A nanobody against the molybdopterin synthase sulfur carrier subunit

The site on this Cerasicoccus protein poses a mixed chemical problem. Hydrophobic side chains on its strands and loops lie beside an aspartate, an asparagine and exposed backbone. A binder has to cover the nonpolar surface while supplying partners for any polar groups it takes away from water.

The target, possibly a single domain of the protein, is: MKSVTMLYFAQLSAQAGCAEERWETDVSSLQELFAELKQQHTWTLSLNKVRFARNDAFCAADESFDDGDVLAIMPPMSGG

The starting nanobody (VHH) is: QVQLAESGGGLVQPGGSLRLSCSASGGNAVILVIGWYRQAPGKQRELVASIGLFDGGPTNYADSVKGRFTISRDNVEKRVYLEMNNLKPEDTAVYYCNAKLLRSEYWGQGTQVTVSS

Backbone model:
Amino acid sequence: MKSVTMLYFAQLSAQAGCAEERWETDVSSLQELFAELKQQHTWTLSLNKVRFARNDAFCAADESFDDGDVLAIMPPMSGG
Amino acid sequence: QVQLAESGGGLVQPGGSLRLSCSASGGNAVILVIGWYRQAPGKQRELVASIGLFDGGPTNYADSVKGRFTISRDNVEKRVYLEMNNLKPEDTAVYYCNAKLLRSEYWGQGTQVTVSS
């Protein structure tokens, strides 16, 4: 069981009803975590439309994360 | 990890204008908020203006600068600007660029703004 701090932006935060929350999970990868969060918050964006960040850096969806991490899920930075 | 560079400070007469620029370098770093802070001699550092980089660019301003200062960003060049108009002697301070990431916070070295006749 890992406990992480989740940060959400744009439509993800609007659909979640919060910009920040604590999340407990047993999954090991960011893509699995996204699936849990998408179900809980009924997000409409698919996995290939979001970017992940772990702590202070962008990271890939297949990367793992650790207890105590700060994770962000956000739309692409560039694009109008 | 993140380096911030300020430019655009200087000496200007009351009523004048300056534009400050902040550029950030840091490769893969995720910068969430860029802010301008200022510190006058003998005073605490205070927020002047900030802009969010991922939620449509919401801005905040100190009451003392509302209507006179404008913060903006250039996503292509990854720069943040502070347009300062109708400058007053009380705006004299060292202005610092600040970057807030998910976990970390970084400061520039500062640029002096002096408003004096």

Residues are numbered sequentially along each chain, not by an antibody scheme. All structures and outcomes here are computed, with the effect of each change inferred from how a structure prediction model rates the interface. Each variant is built on and compared with the parent sequence, the best design so far. Replacements always refer to the binder.

At the start, binder Asn28 and Val30 in CDR1 hydrogen-bond to the backbone of target Phe58 and Asp56, respectively, and binder Leu32 rests against target Phe9. CDR2 contributes Phe54, while CDR3 residues 101 to 104 gather around target Asp56 and the neighbouring strands.

The variant p.Leu101Phe is far less likely to bind, by the model. Leu101 in CDR3 lies against target Asp56, and with phenylalanine there the complex has no reliable predicted arrangement. A rigid ring may fit poorly beside an aspartate that the next residues of the loop hydrogen-bond to.

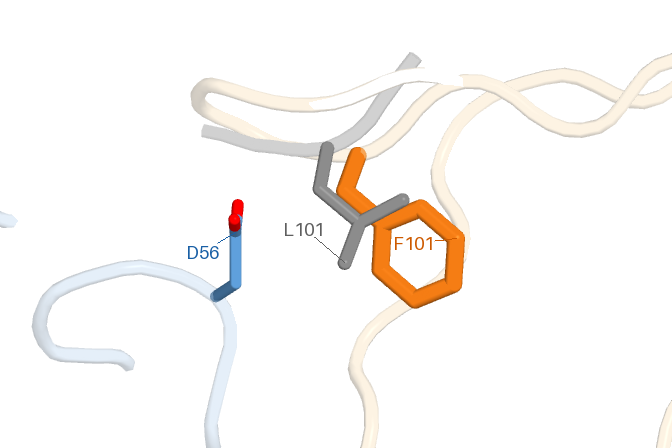
Binder p.Leu101Phe beside target Asp56, with the old side chain gray, the new one orange and target residues blue. Throughout, dashed lines are the polar contacts of just the one model drawn; some don't hold up in repeat predictions, and the text doesn't count them.

With p.Phe54Ile, the predicted chance of binding is about the same, and the parent sequence stays. In CDR2, Phe54 contacts target Phe9, Phe58, Met74 and Met77, whereas isoleucine reaches only Phe9 and Met74. Binder Leu102 also loses target Leu71. A smaller hydrophobic group apparently serves about as well as the plain ring.

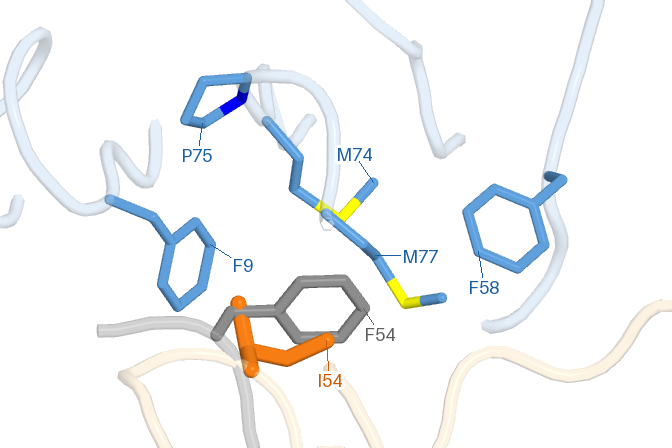
Binder p.Phe54Ile with target Phe9, Phe58, Met74 and Met77.

The model finds p.Arg103Ile more likely to bind, and it becomes the parent sequence. Isoleucine keeps this CDR3 position's contacts with target Asn55 and Val70 and its backbone hydrogen bond to Asp56. Arginine's bond to the target Gly68 backbone disappears, as does the contact of binder Leu102 with target Leu71. The gain thus comes without new contacts, perhaps because a compact, uncharged side chain suits Val70 better than a long, flexible cation.

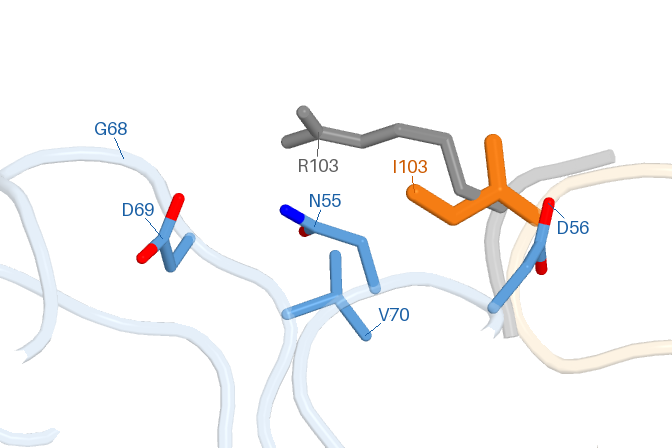
Binder p.Arg103Ile with target Asn55, Asp56, Gly68 and Val70.

The combination p.Leu32Asn + p.Leu53Ile + p.Asp55Thr + p.Leu102Tyr makes predicted binding much less likely. Binder Asn32 only grazes target Phe9, and position 53 loses its faint touch on target Met77, though Thr55 gains target Ala10. Tyr102 keeps target Leu7 and the backbone bond to Asp56, but trades Ala53, Asn55 and Ala72 for Phe9. Leucine may fit over those small alanines better than tyrosine does, although the replacements cannot be judged separately.

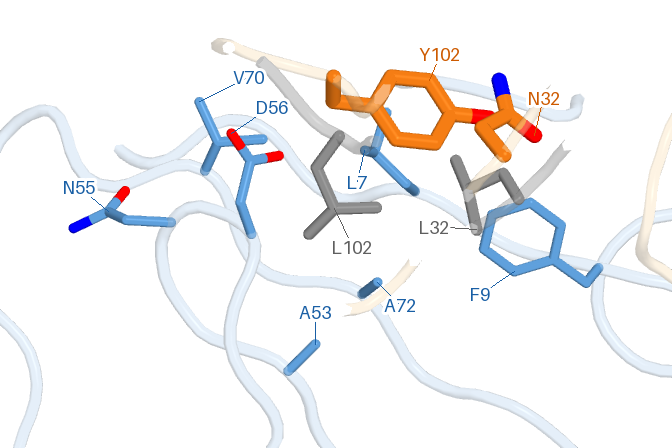
Binder p.Leu102Tyr and p.Leu32Asn with target Leu7, Phe9, Ala53, Asn55, Asp56 and Ala72.

For p.Leu32Asn + p.Leu53Asn + p.Leu102Ala + p.Ser104Ala, the modelled likelihood of binding falls sharply. No trustworthy complex emerges, so only the old contacts offer clues. The binder gives up leucines facing target Phe9, Met77 and the Leu7 strand surface, along with the Ser104 hydroxyl that bonds to target Asp56. Both nonpolar cover and polar pairing probably suffer.

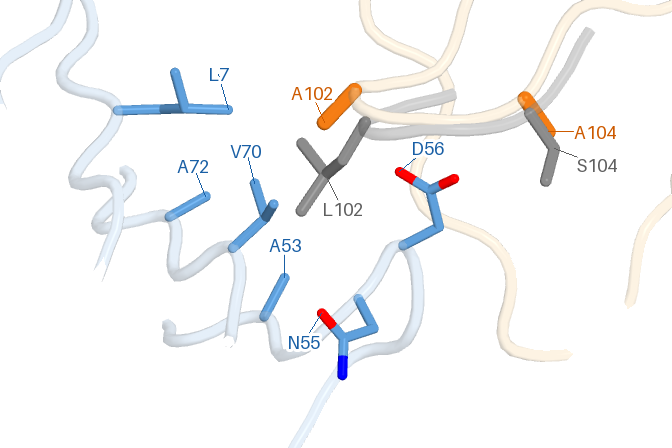
Binder p.Leu102Ala and p.Ser104Ala with target Leu7, Ala53, Asn55, Asp56 and Ala72.

The variant p.Ile34Asn + p.Leu53Phe + p.Phe54Tyr + p.Gly56Asp is more likely to bind, by the model, and all its replacements carry forward. Binder Phe53 lies against target Met74 and Met77, where leucine only brushed Met77. Tyr54 keeps those methionines, adds target Phe9 and Pro75, and hydrogen-bonds to the Pro75 backbone. The binder's new Asp56 skims target Ala10, and Asn34 makes no lasting contact. Aromatic rings pair well with flexible, polarizable methionines, so the two rings are plausible contributors, though neither is isolated here.

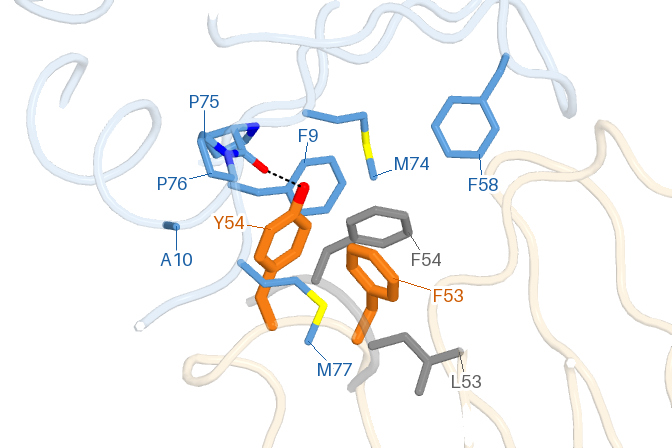
Binder p.Phe54Tyr and p.Leu53Phe with target Phe9, Met74, Pro75 and Met77.

After p.Tyr54Leu, the design is predicted to be less likely to bind. Leucine still meets target Phe9 and Met74 but loses Met77 and Pro75, including the hydrogen bond, and binder Phe53 slips off Met74. Since isoleucine earlier matched phenylalanine, tyrosine's advantage may owe more to its hydroxyl and reach than to the ring alone.

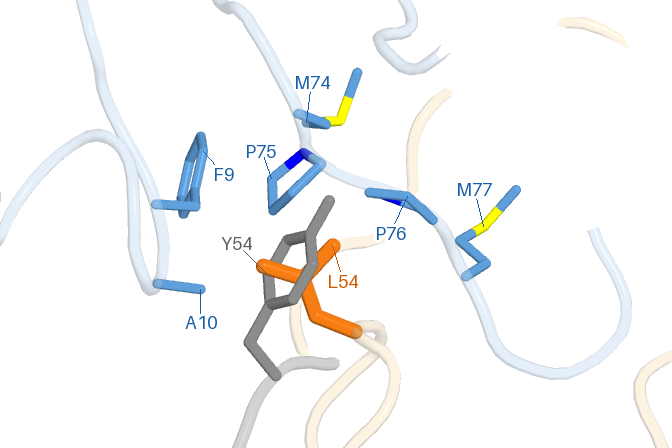
Binder p.Tyr54Leu with target Phe9, Met74, Pro75 and Met77.

At the same position, p.Tyr54Lys leaves the design far less likely to bind in the model. Of tyrosine's contacts, lysine retains only a glancing one with target Met77. Its charge presumably finds no partner in this hydrophobic patch.

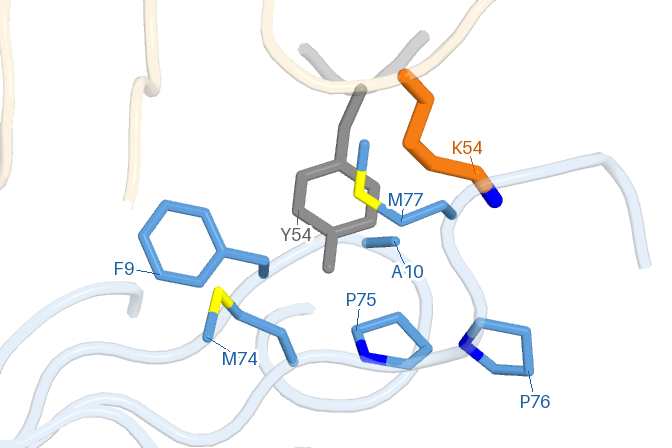
Binder p.Tyr54Lys with target Phe9, Met74, Pro75 and Met77.

Binding becomes much less likely, by the model, with p.Tyr54Trp + p.Leu101Arg + p.Ile103Gly. The binder cannot be placed with confidence. Tryptophan lacks the hydroxyl that reached target Pro75, and glycine has no side chain to lay on target Val70. Arginine could in principle pair with target Asp56, but any such benefit does not rescue this set.

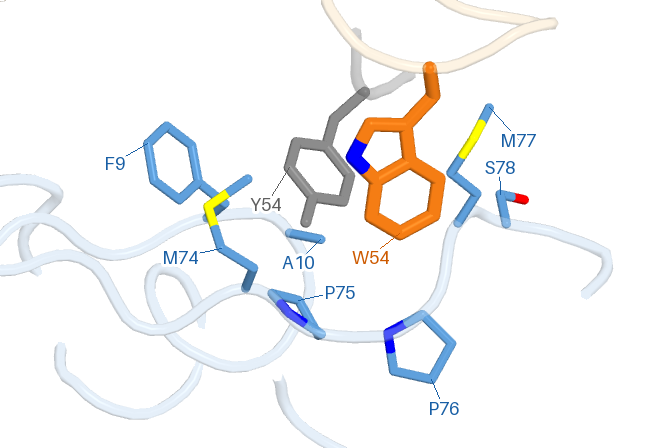
Binder p.Tyr54Trp, with the variant laid onto the earlier design's pose, near target Phe9, Met74, Pro75 and Met77.

The set p.Phe53Tyr + p.Tyr54Thr + p.Leu101Phe + p.Leu102Val is also far less likely to bind in the prediction, which leaves its docking uncertain. Threonine is probably too short to span target Phe9 and Pro75, and valine shortens the side chain covering target Leu7, Ala53 and Ala72. The set also includes Phe101, already costly alone, so it says little about the other replacements.

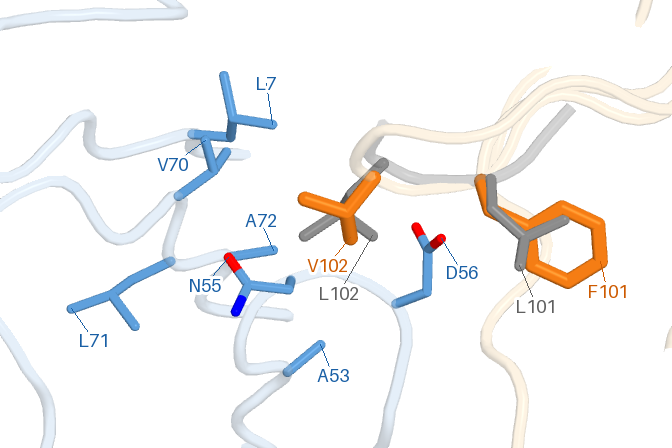
Binder p.Leu102Val and p.Leu101Phe with target Leu7, Ala53, Asp56, Val70 and Ala72.

With p.Val30Ile + p.Tyr54His + p.Leu102Lys + p.Ile103Met, the computed prospect of binding drops steeply, and no dependable arrangement is found. Lysine brings charge to the position that covered target Leu7, Val70 and Ala72, and histidine offers a shorter, more polar ring toward target Pro75. Either could outweigh the milder hydrophobic swaps at binder positions 30 and 103.

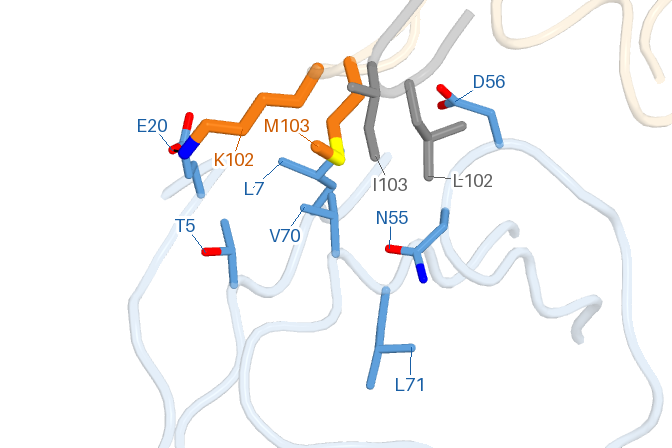
Binder p.Leu102Lys and p.Ile103Met with target Leu7, Asn55, Asp56 and Val70.

The single replacement p.Leu101Tyr is far less likely to bind, by the model. Tyrosine makes only marginal contact with target Asp56, where leucine sat against it, and binder Phe53 loses target Met74. Together with the phenylalanine result, this suggests that position 101 accommodates an aromatic ring poorly, with or without a hydroxyl.

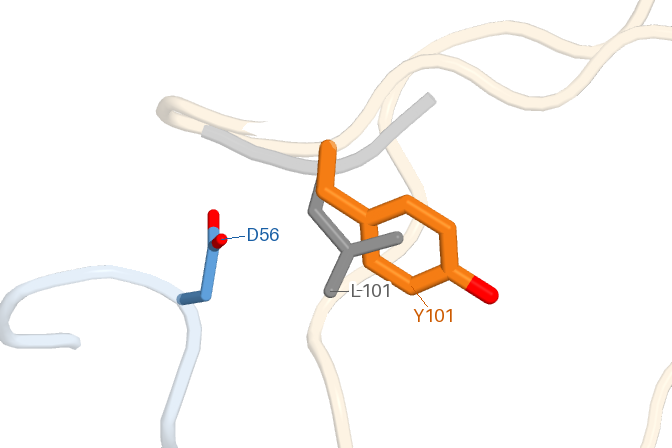
Binder p.Leu101Tyr beside target Asp56.

The model rates p.Asn28Gln + p.Val30Ile + p.Leu102Gly + p.Ser104Arg much less likely to bind. It gives no credible complex to inspect. In the parent sequence, binder Asn28 and Val30 hold the target stretch from Asp56 to Phe58, and both replacements add bulk there. Glycine removes Leu102's cover of the target strands, while arginine puts a long side chain where a short hydroxyl met target Asp56. Any of these could contribute.

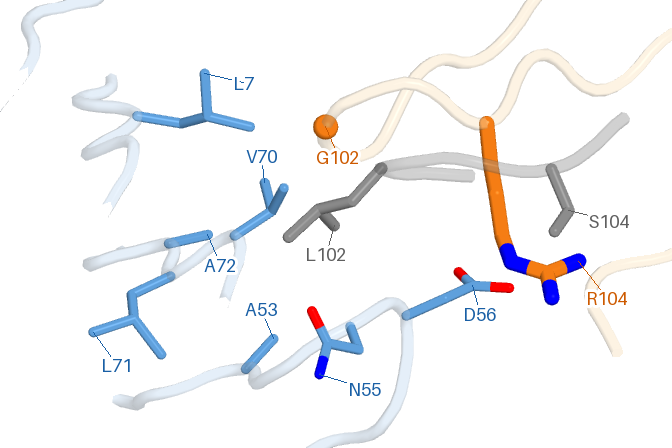
Binder p.Leu102Gly and p.Ser104Arg with target Leu7, Ala53, Asp56, Val70 and Ala72.

For p.Leu32Asn + p.Tyr54Val + p.Leu101His, predicted binding is far less likely, and the binder's position is unresolved. Leu32 and Tyr54 both contacted target Phe9, so making one polar and the other small may leave that ring uncovered. Histidine also places another ring at the position beside target Asp56.

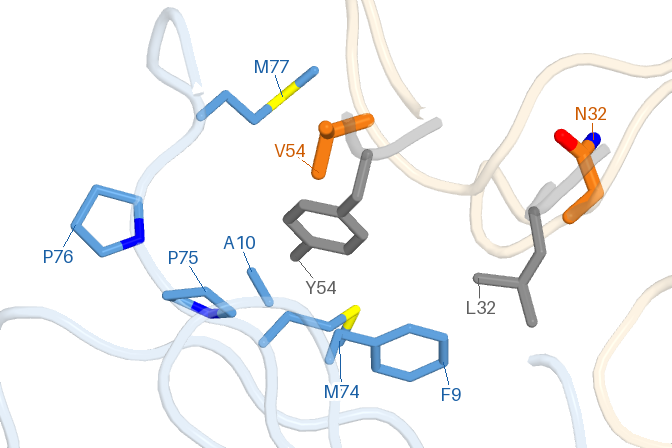
Binder p.Tyr54Val and p.Leu32Asn with target Phe9, Met74, Pro75 and Met77.

The variant p.Val33Thr + p.Gly52Asn + p.Gly57Val is more likely to bind, by the model, and becomes the parent sequence. None of these CDR1 and CDR2 positions makes a lasting target contact before or after, so their contacts do not explain the gain. Replacing glycines might restrict CDR2 to a useful shape, but that is conjecture.

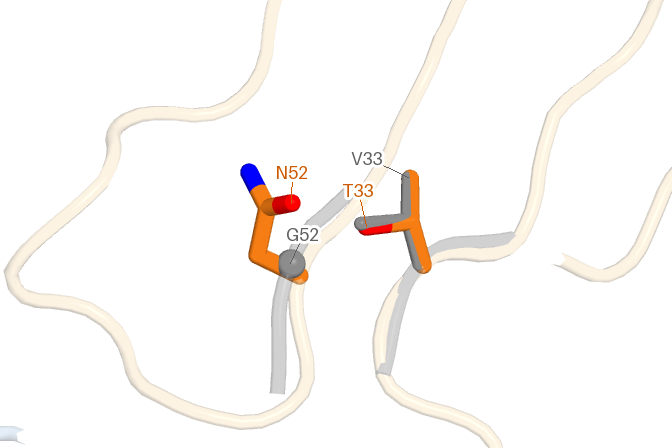
Binder p.Val33Thr and p.Gly52Asn, with no target residue close enough to be drawn.

Introducing p.Val30Ile + p.Tyr54Arg + p.Ile103Pro makes binding much less likely in the model, with no convincing placement. Arginine puts charge into the patch where lysine fared badly, and proline lacks the backbone NH that position 103 may donate to target Asp56. Isoleucine might crowd the space Val30 fills against target Ala57, Phe58 and Met74, but it is never tested alone.

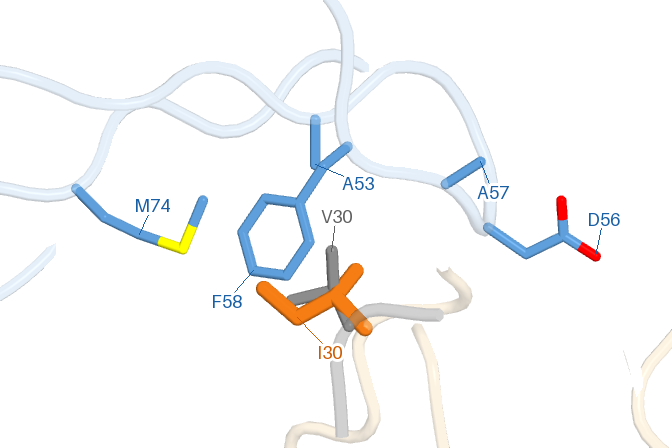
Binder p.Val30Ile with target Asp56, Ala57, Phe58 and Met74.

With p.Tyr54Phe + p.Asp55Asn + p.Ile103Arg, the design is less likely to bind, by the model. Phe54 keeps most of tyrosine's nonpolar contacts but loses target Ala10 and the hydrogen bond to Pro75. Binder position 55 only brushes target Gly80 either way. Arg103 gains a hydrogen bond to target Asn55, yet binder Ser104 loses its backbone bond to target Asp56 and binder Phe53 loses target Met74. The result fits the earlier preferences for Tyr54 and Ile103 without separating them.

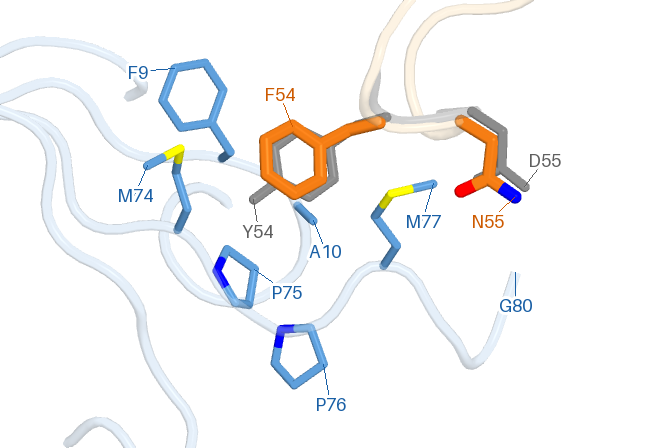
Binder p.Tyr54Phe and p.Asp55Asn with target Phe9, Ala10, Met74, Pro75, Met77 and Gly80.

The best design overall carries p.Val33Thr + p.Ile34Asn + p.Gly52Asn + p.Leu53Phe + p.Phe54Tyr + p.Gly56Asp + p.Gly57Val + p.Arg103Ile. By the model, it is far more likely to bind than the starting nanobody, and its interface is predicted with confidence.

Its sequence is: QVQLAESGGGLVQPGGSLRLSCSASGGNAVILTNGWYRQAPGKQRELVASINFYDDVPTNYADSVKGRFTISRDNVEKRVYLEMNNLKPEDTAVYYCNAKLLISEYWGQGTQVTVSS

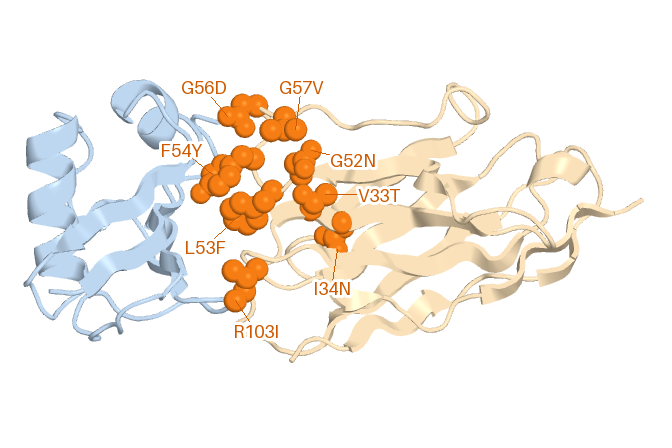
The whole final complex, with the target pale blue, the binder pale orange and side chains that differ from the start shown as orange spheres.

For this target, the predictions favor hydrophobic cover held in place by hydrogen bonds, many involving backbone. Over target Phe9, Met74, Pro75 and Met77, they favor binder Tyr54, whose hydroxyl can reach the Pro75 backbone, flanked by Phe53 on the methionines and Leu32 on Phe9. In CDR1, the best design keeps Asn28 and Val30 paired with the backbone of target Phe58 and Asp56.

Target Asp56 is the polar hub, bonded by the backbone of binder residues 102 to 104 and by the Ser104 hydroxyl. Around it, the predictions favor aliphatic binder side chains: Leu101 against the aspartate, Leu102 over target Leu7, Ala53 and Ala72, and Ile103 against target Asn55 and Val70.

Single replacements argue against phenylalanine or tyrosine at binder position 101, against leucine and especially lysine in place of Tyr54, and against arginine at 103. Every variant that alters Leu32, Val30, Leu102 or Ser104 also fares much worse in the model, though always alongside other changes, so keeping those residues is the cautious choice.